Side-chain swaps in a minibinder against Smar_1234

The binder covers a mixed surface on the UPF0200 protein Smar_1234 from Staphylothermus marinus. One part offers methionine, isoleucine and proline for nonpolar packing, while a neighbouring region is rich in arginine and acidic side chains. The 89-residue minibinder meets this surface with four strands and a long loop. All the structures and binding effects described here are computed, and none is measured.

The target sequence is: MKLFIVLVAGMPGAGKSIVSKAARDLGLPVYNMGDVIRMETSRLYGIITPETMRETSRRVRKLYGEDYVARKTIEQIKEKRGVIVVDGVRSLVEVEVFKKYAETVILAVHASPKTRFERIRKRNRPGDPDNWEDFVKRDLTELQFGLGNVIALADYMIVNEGSIEEAYRGAYNILKKLVEKNAKDNSDS

The starting binder is: MAEIDSYEYITENAVLFRMYIDDEEQDETFLGSMLIRKDPDTGEYTPYGLYNGDSYDDAYPYVFGNSDDYPDVIKEAIEKAIEKFKELQ

Each mutant is compared with the parent sequence, meaning the best design so far, and its swaps are kept only if it scores above that parent. Swaps are always in the binder, and residues of the other chain are marked as the target's.

The first mutant combines T29L and A59Q. T29, in strand 3, rests against target K21 and makes a backbone hydrogen bond to target S17, while loop residue A59 touches target P50 and M53. Predicted affinity is essentially unchanged. L29 keeps both contacts and reaches target I164, and Q59 shifts to target R54, with no evident net benefit.

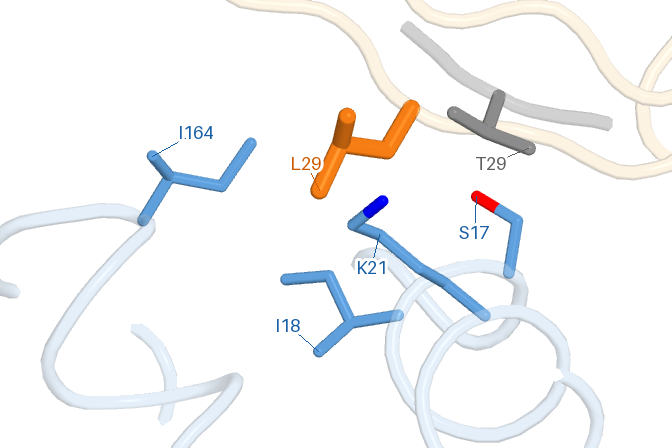
T29L beside target S17, K21 and I164, with the old side chain gray, the new one orange and target residues blue. These views use one predicted model apiece and draw its polar contacts as dashes; the text goes by what most predictions agree on, which may be fewer bonds.

Y56H alters a loop tyrosine that lies among target M33, G34, I37, V69 and R90 and hydrogen-bonds to target E94. The mutant scores level with the parent sequence. Histidine retains that bond and much of the packing, so a smaller polar ring seems able to do similar work.

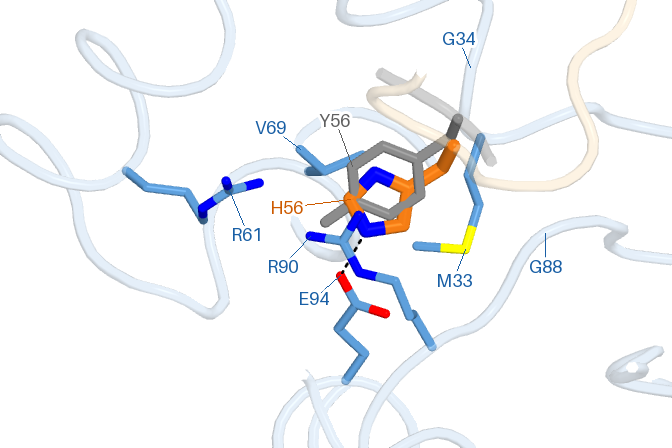
Y56H among target M33, V69, R90 and E94.

Next door, D57 forms salt bridges with target R61 and R90 and a hydrogen bond with target S57. With D57G, predicted affinity probably falls. The mutant cannot be placed reliably on the target, but glycine removes the charge and adds backbone freedom, either of which could be costly.

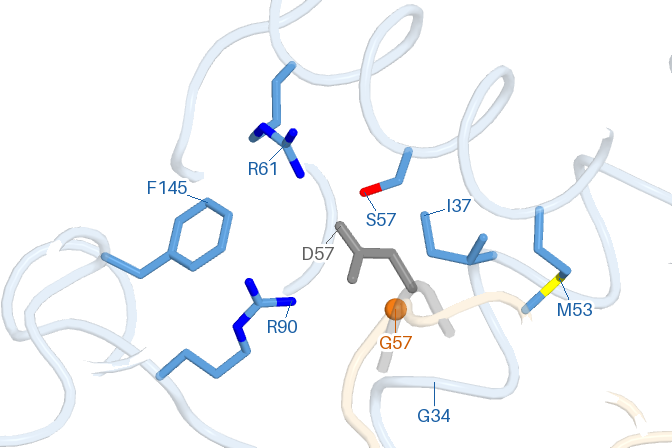
D57G with target S57, R61 and R90.

N52F puts an aromatic ring at a loop position that only grazes target R125. Predicted affinity holds steady. The ring does lie against that arginine, but T29 loses its contacts, and the changes may offset each other.

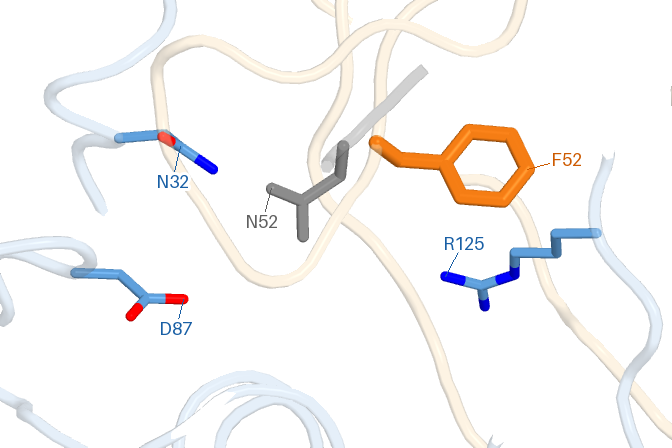
N52F with target N32, D87 and R125.

T29E and A59G are made together, replacing the threonine beside target S17 and K21 and the alanine against target P50 and M53. This mutant scores below the parent sequence. Its pose is uncertain, so it is unclear whether the new charge, the more flexible loop or their combination is responsible.

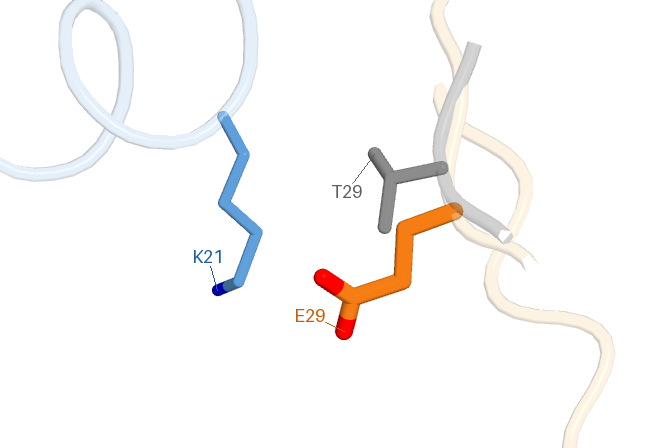
T29E near target K21.

A59G is then paired with F64L, removing the same methyl group along with a ring that leans on target T49. The score hardly moves. Both new residues make only glancing contact, which suggests that the original packing is dispensable. Since glycine is tolerated here, suspicion for the previous loss shifts toward T29E or that particular pairing.

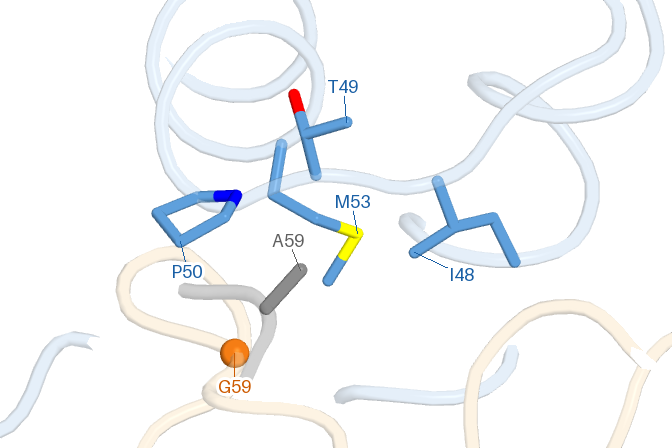
A59G near target T49, P50 and M53.

Y51Q and Y60E replace two loop tyrosines, the first brushing target R38 and the second covering target P126 and G127. Predicted affinity stays about where it was. Q51 hydrogen-bonds to target R38, while E60 keeps the old contacts and adds target P50. Hydrogen bonds lost at T29 and S55 may cancel these gains.

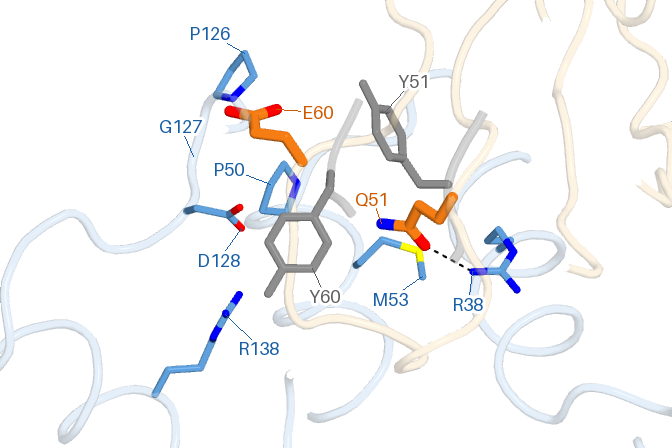
Y60E and Y51Q with target R38, P50, P126 and G127.

I10T, S33W and L35K all lie in the strands. I10 contacts target S42 and R43, S33 hydrogen-bonds to target D35 and R38, and L35 sits against target S42 and I48. Predicted affinity falls, and no dependable pose emerges. Tryptophan may crowd a site suited to serine, and the other swaps put polar groups into nonpolar packing, but their effects cannot be separated.

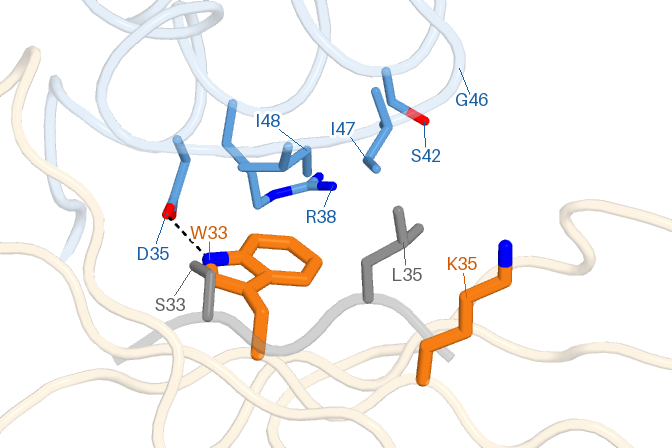
S33W and L35K with target D35, R38, S42 and I48.

Another mutant joins R18S, R37T and Y62D. R18 pairs with target D35 and bonds to the backbone of target V30, R37 bonds to the backbone of target G46, and Y62 lies on target R125. It scores about the same as the parent sequence. With the new pose unresolved, the contacts do not explain this tolerance.

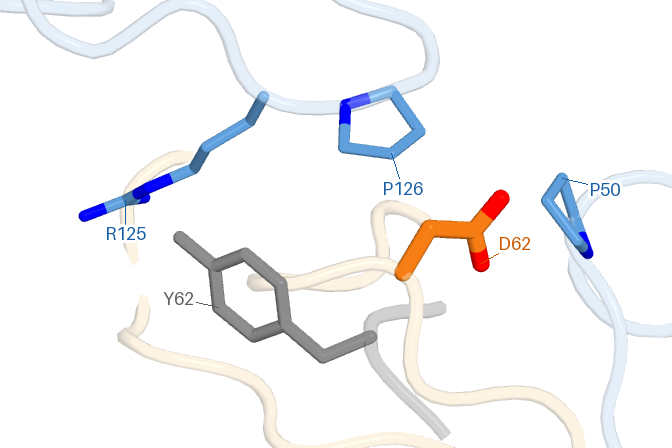
Y62D near target P50, R125 and P126.

Y20W, Y51R and D57P come next. Y20, in strand 2, touches target R24, Y51 skims target R38, and D57 holds its salt bridges to target R61 and R90. Predicted affinity rises, and all three swaps enter the parent sequence. W20 spreads across target S20, R24 and V30. P57 gives up the bridges but still touches target S57, and R51 sits near the like charges of target R123 and R125. The broader ring may improve packing, and proline may stiffen a loop that glycine would loosen, though neither swap is tested alone.

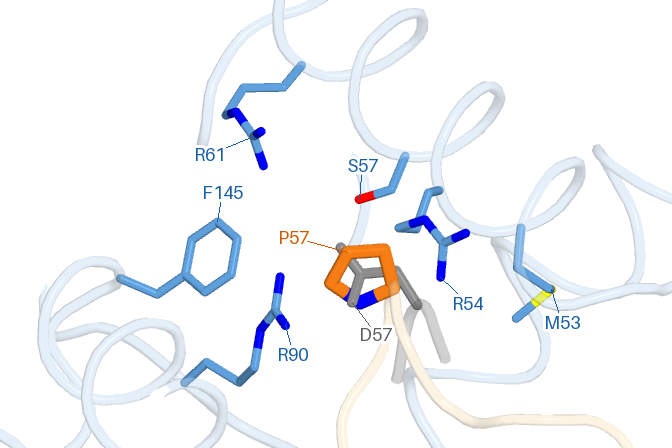
D57P with target S57, R61 and R90.

On this background, L31I, R37H and Y56Q change a leucine against target V30, the arginine bonded to target G46, and the tyrosine held by target R90, E94 and their neighbours. There is no clear change in predicted affinity. I31 preserves its contact, H37 nearly loses touch, and Q56 hydrogen-bonds to target E142. New bonds from S33, N52 and G53 may compensate for the lost packing.

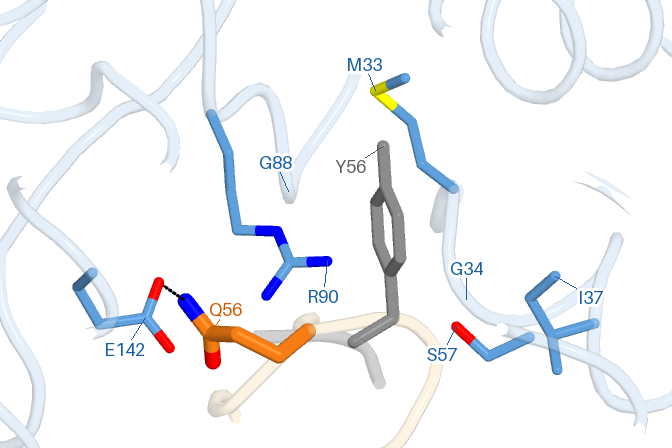
Y56Q with target I37, R90 and E142.

W20Y shrinks the ring spanning target S20, R24 and V30, while D54Q neutralizes a loop aspartate paired with target R123. The mutant scores far below the parent sequence and has no trustworthy pose. Tyrosine already served at position 20 in the starting binder, which hints that the lost charge matters, but both swaps may contribute.

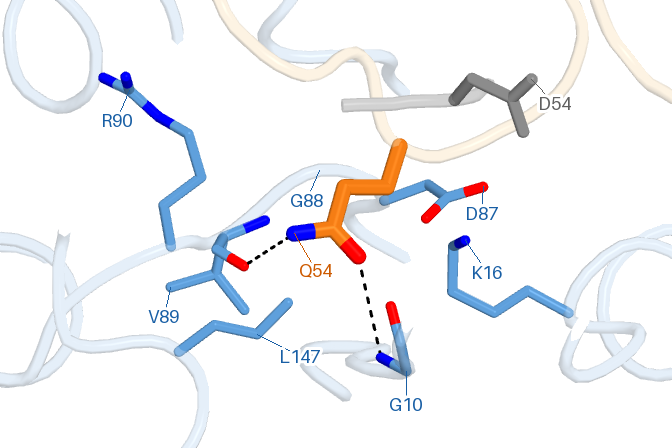
D54Q with target K16, D87 and R90.

G53K, P57W and P61M enlarge three loop residues. G53 has no persistent partner, P57 touches target S57, and P61 lies along target I48, T49 and P50. Predicted affinity falls sharply, leaving the new contacts uncertain. Glycine permits unusual backbone angles and proline restricts them, so these replacements plausibly disturb the loop's shape as well as crowding it.

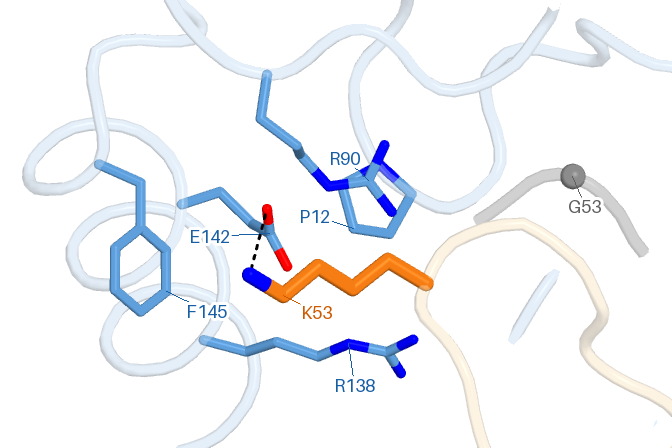
G53K near target P12, R138 and E142, with the old binder laid onto the new pose.

I10V trims the strand 1 residue against target S42 and R43, and Y60E replaces the ring now touching target P50 and G127. The pair scores above the parent sequence and is carried forward. V10 fits against target M39 and R43, while E60 keeps its neighbours and adds a salt bridge to target R54. That bridge may help, but Y60E brought no gain alongside Y51Q, so the valine or the changed background could matter as much.

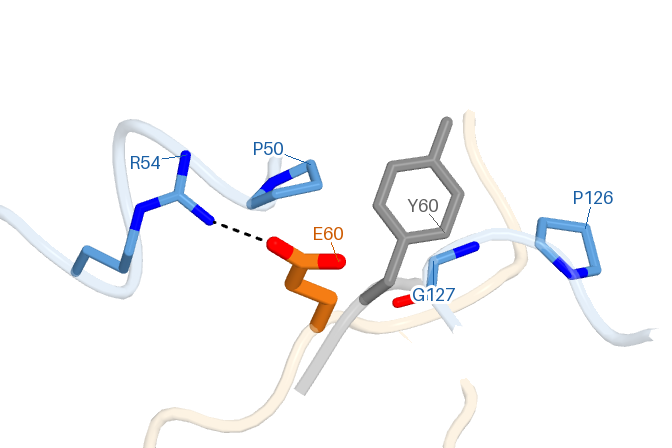
Y60E with target P50, R54 and G127.

F64S exchanges the ring resting on target T49 and P50 for a small polar side chain. Predicted affinity rises, and the parent sequence takes the serine. S64 makes no lasting contact, so the benefit is presumably indirect. Removing the ring may let the loop settle differently, consistent with a new hydrogen bond from Y62 to target R125. Leucine, tried earlier with A59G, may have retained too much nonpolar bulk to do the same.

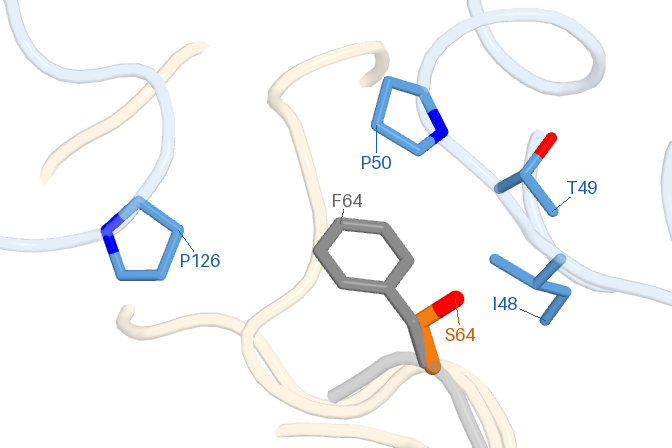
F64S near target I48, T49 and P50.

In strand 4, Y48Q replaces a tyrosine lying against target I47. The mutant scores on a par with the parent sequence and is not kept. Glutamine maintains the contact and hydrogen-bonds to the backbone of target I48, but losses elsewhere, including the salt bridge from E28 to target R125, may balance this.

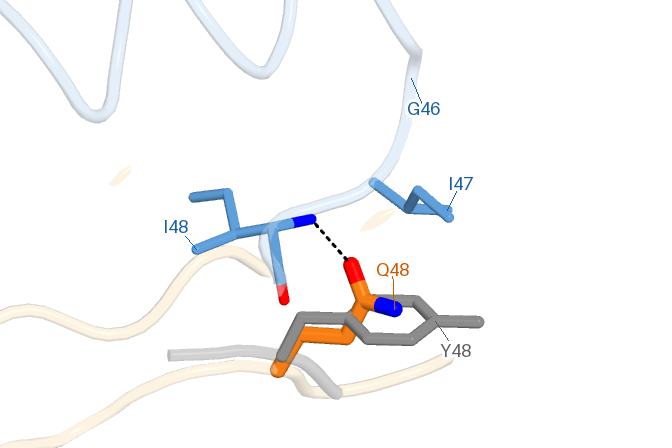
Y48Q beside target G46, I47 and I48.

Y48Q is next combined with L35V and A59G. Y48 again starts against target I47, L35 touches target S42 and I48, and A59 by now has no regular partner. This mutant scores above the parent sequence and replaces it. V35 keeps the leucine's contacts, Q48 touches both target isoleucines and repeats its backbone bond, and G59 only brushes the surface. Since Y48Q alone made no clear difference, the gain appears to need at least one of the smaller residues, perhaps to allow a closer fit.

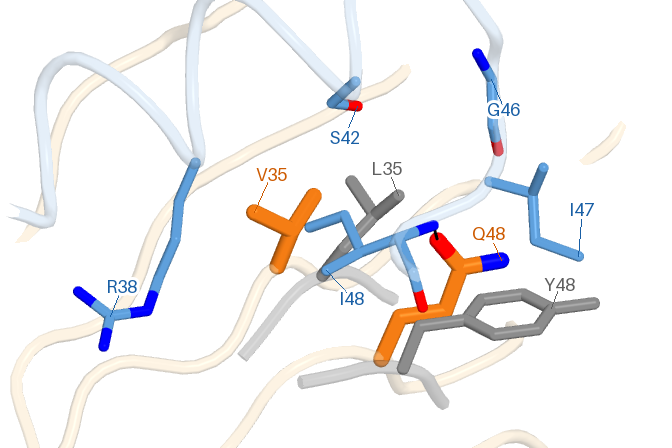
L35V and Y48Q with target S42, I47 and I48.

V35I, Q48Y and E60Y add bulk to the valine against target S42 and I48, the glutamine bonded to target I48, and the glutamate over target P50, P126 and G127. Predicted affinity is little changed, so the parent sequence stands. I35 also reaches target R38, and both tyrosines preserve the packing, although position 48 loses its hydrogen bond. Neither that bond nor the charge at position 60 seems essential.

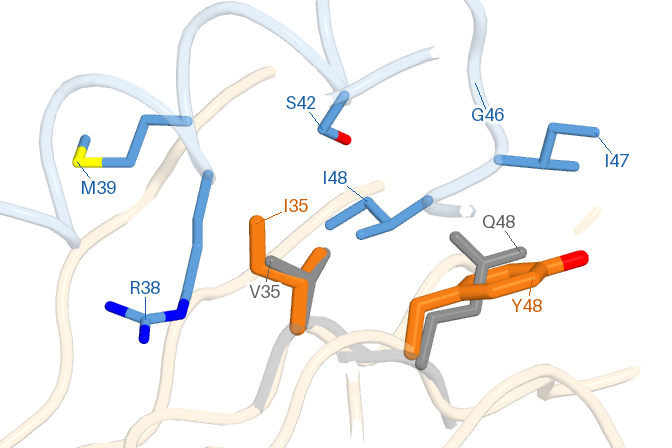
V35I and Q48Y with target R38, S42, I47 and I48.

The best design overall carries I10V, Y20W, L35V, Y48Q, Y51R, D57P, A59G, Y60E and F64S, and its predicted affinity is far above that of the starting binder.

Its sequence is: MAEIDSYEYVTENAVLFRMWIDDEEQDETFLGSMVIRKDPDTGEYTPQGLRNGDSYPDGEPYVSGNSDDYPDVIKEAIEKAIEKFKELQ

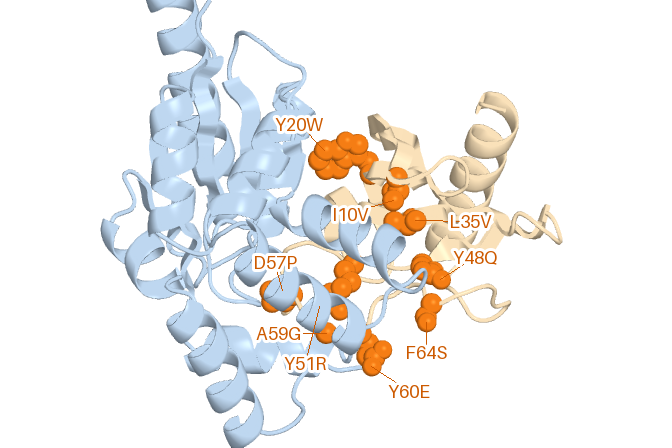
The whole final complex, with the target pale blue, the binder pale orange and side chains that differ from the start as orange spheres.

Against this target, the predictions favor strands that combine nonpolar packing with polar anchors. Compact aliphatic residues suit position 10, against target M39 and R43, and position 35, against target S42 and I48. A broad aromatic ring at 20 covers target S20, R24 and V30. A small hydrogen-bonding residue at 33 meets target D35, and either glutamine or tyrosine at 48 can cover target I47 and I48. Most of these preferences rest on swaps made in groups.

In the loop, the predictions favor glycine at 53 and aspartate at 54, which in the final model engage target K16, with the aspartate also bonding to the nearby target backbone. Y56 packs broadly, although histidine and glutamine were tolerated there in earlier backgrounds. Prolines suit 57 and 61, and a small polar residue at 64 is the one improvement traced to a single swap. The changes to avoid are bulky replacements of the loop's G53, P57 and P61 together, loss of the charge at 54 along with a smaller ring at 20, a large residue at 33 combined with polar ones at 10 and 35, glutamate at 29 paired with glycine at 59, and probably glycine at 57.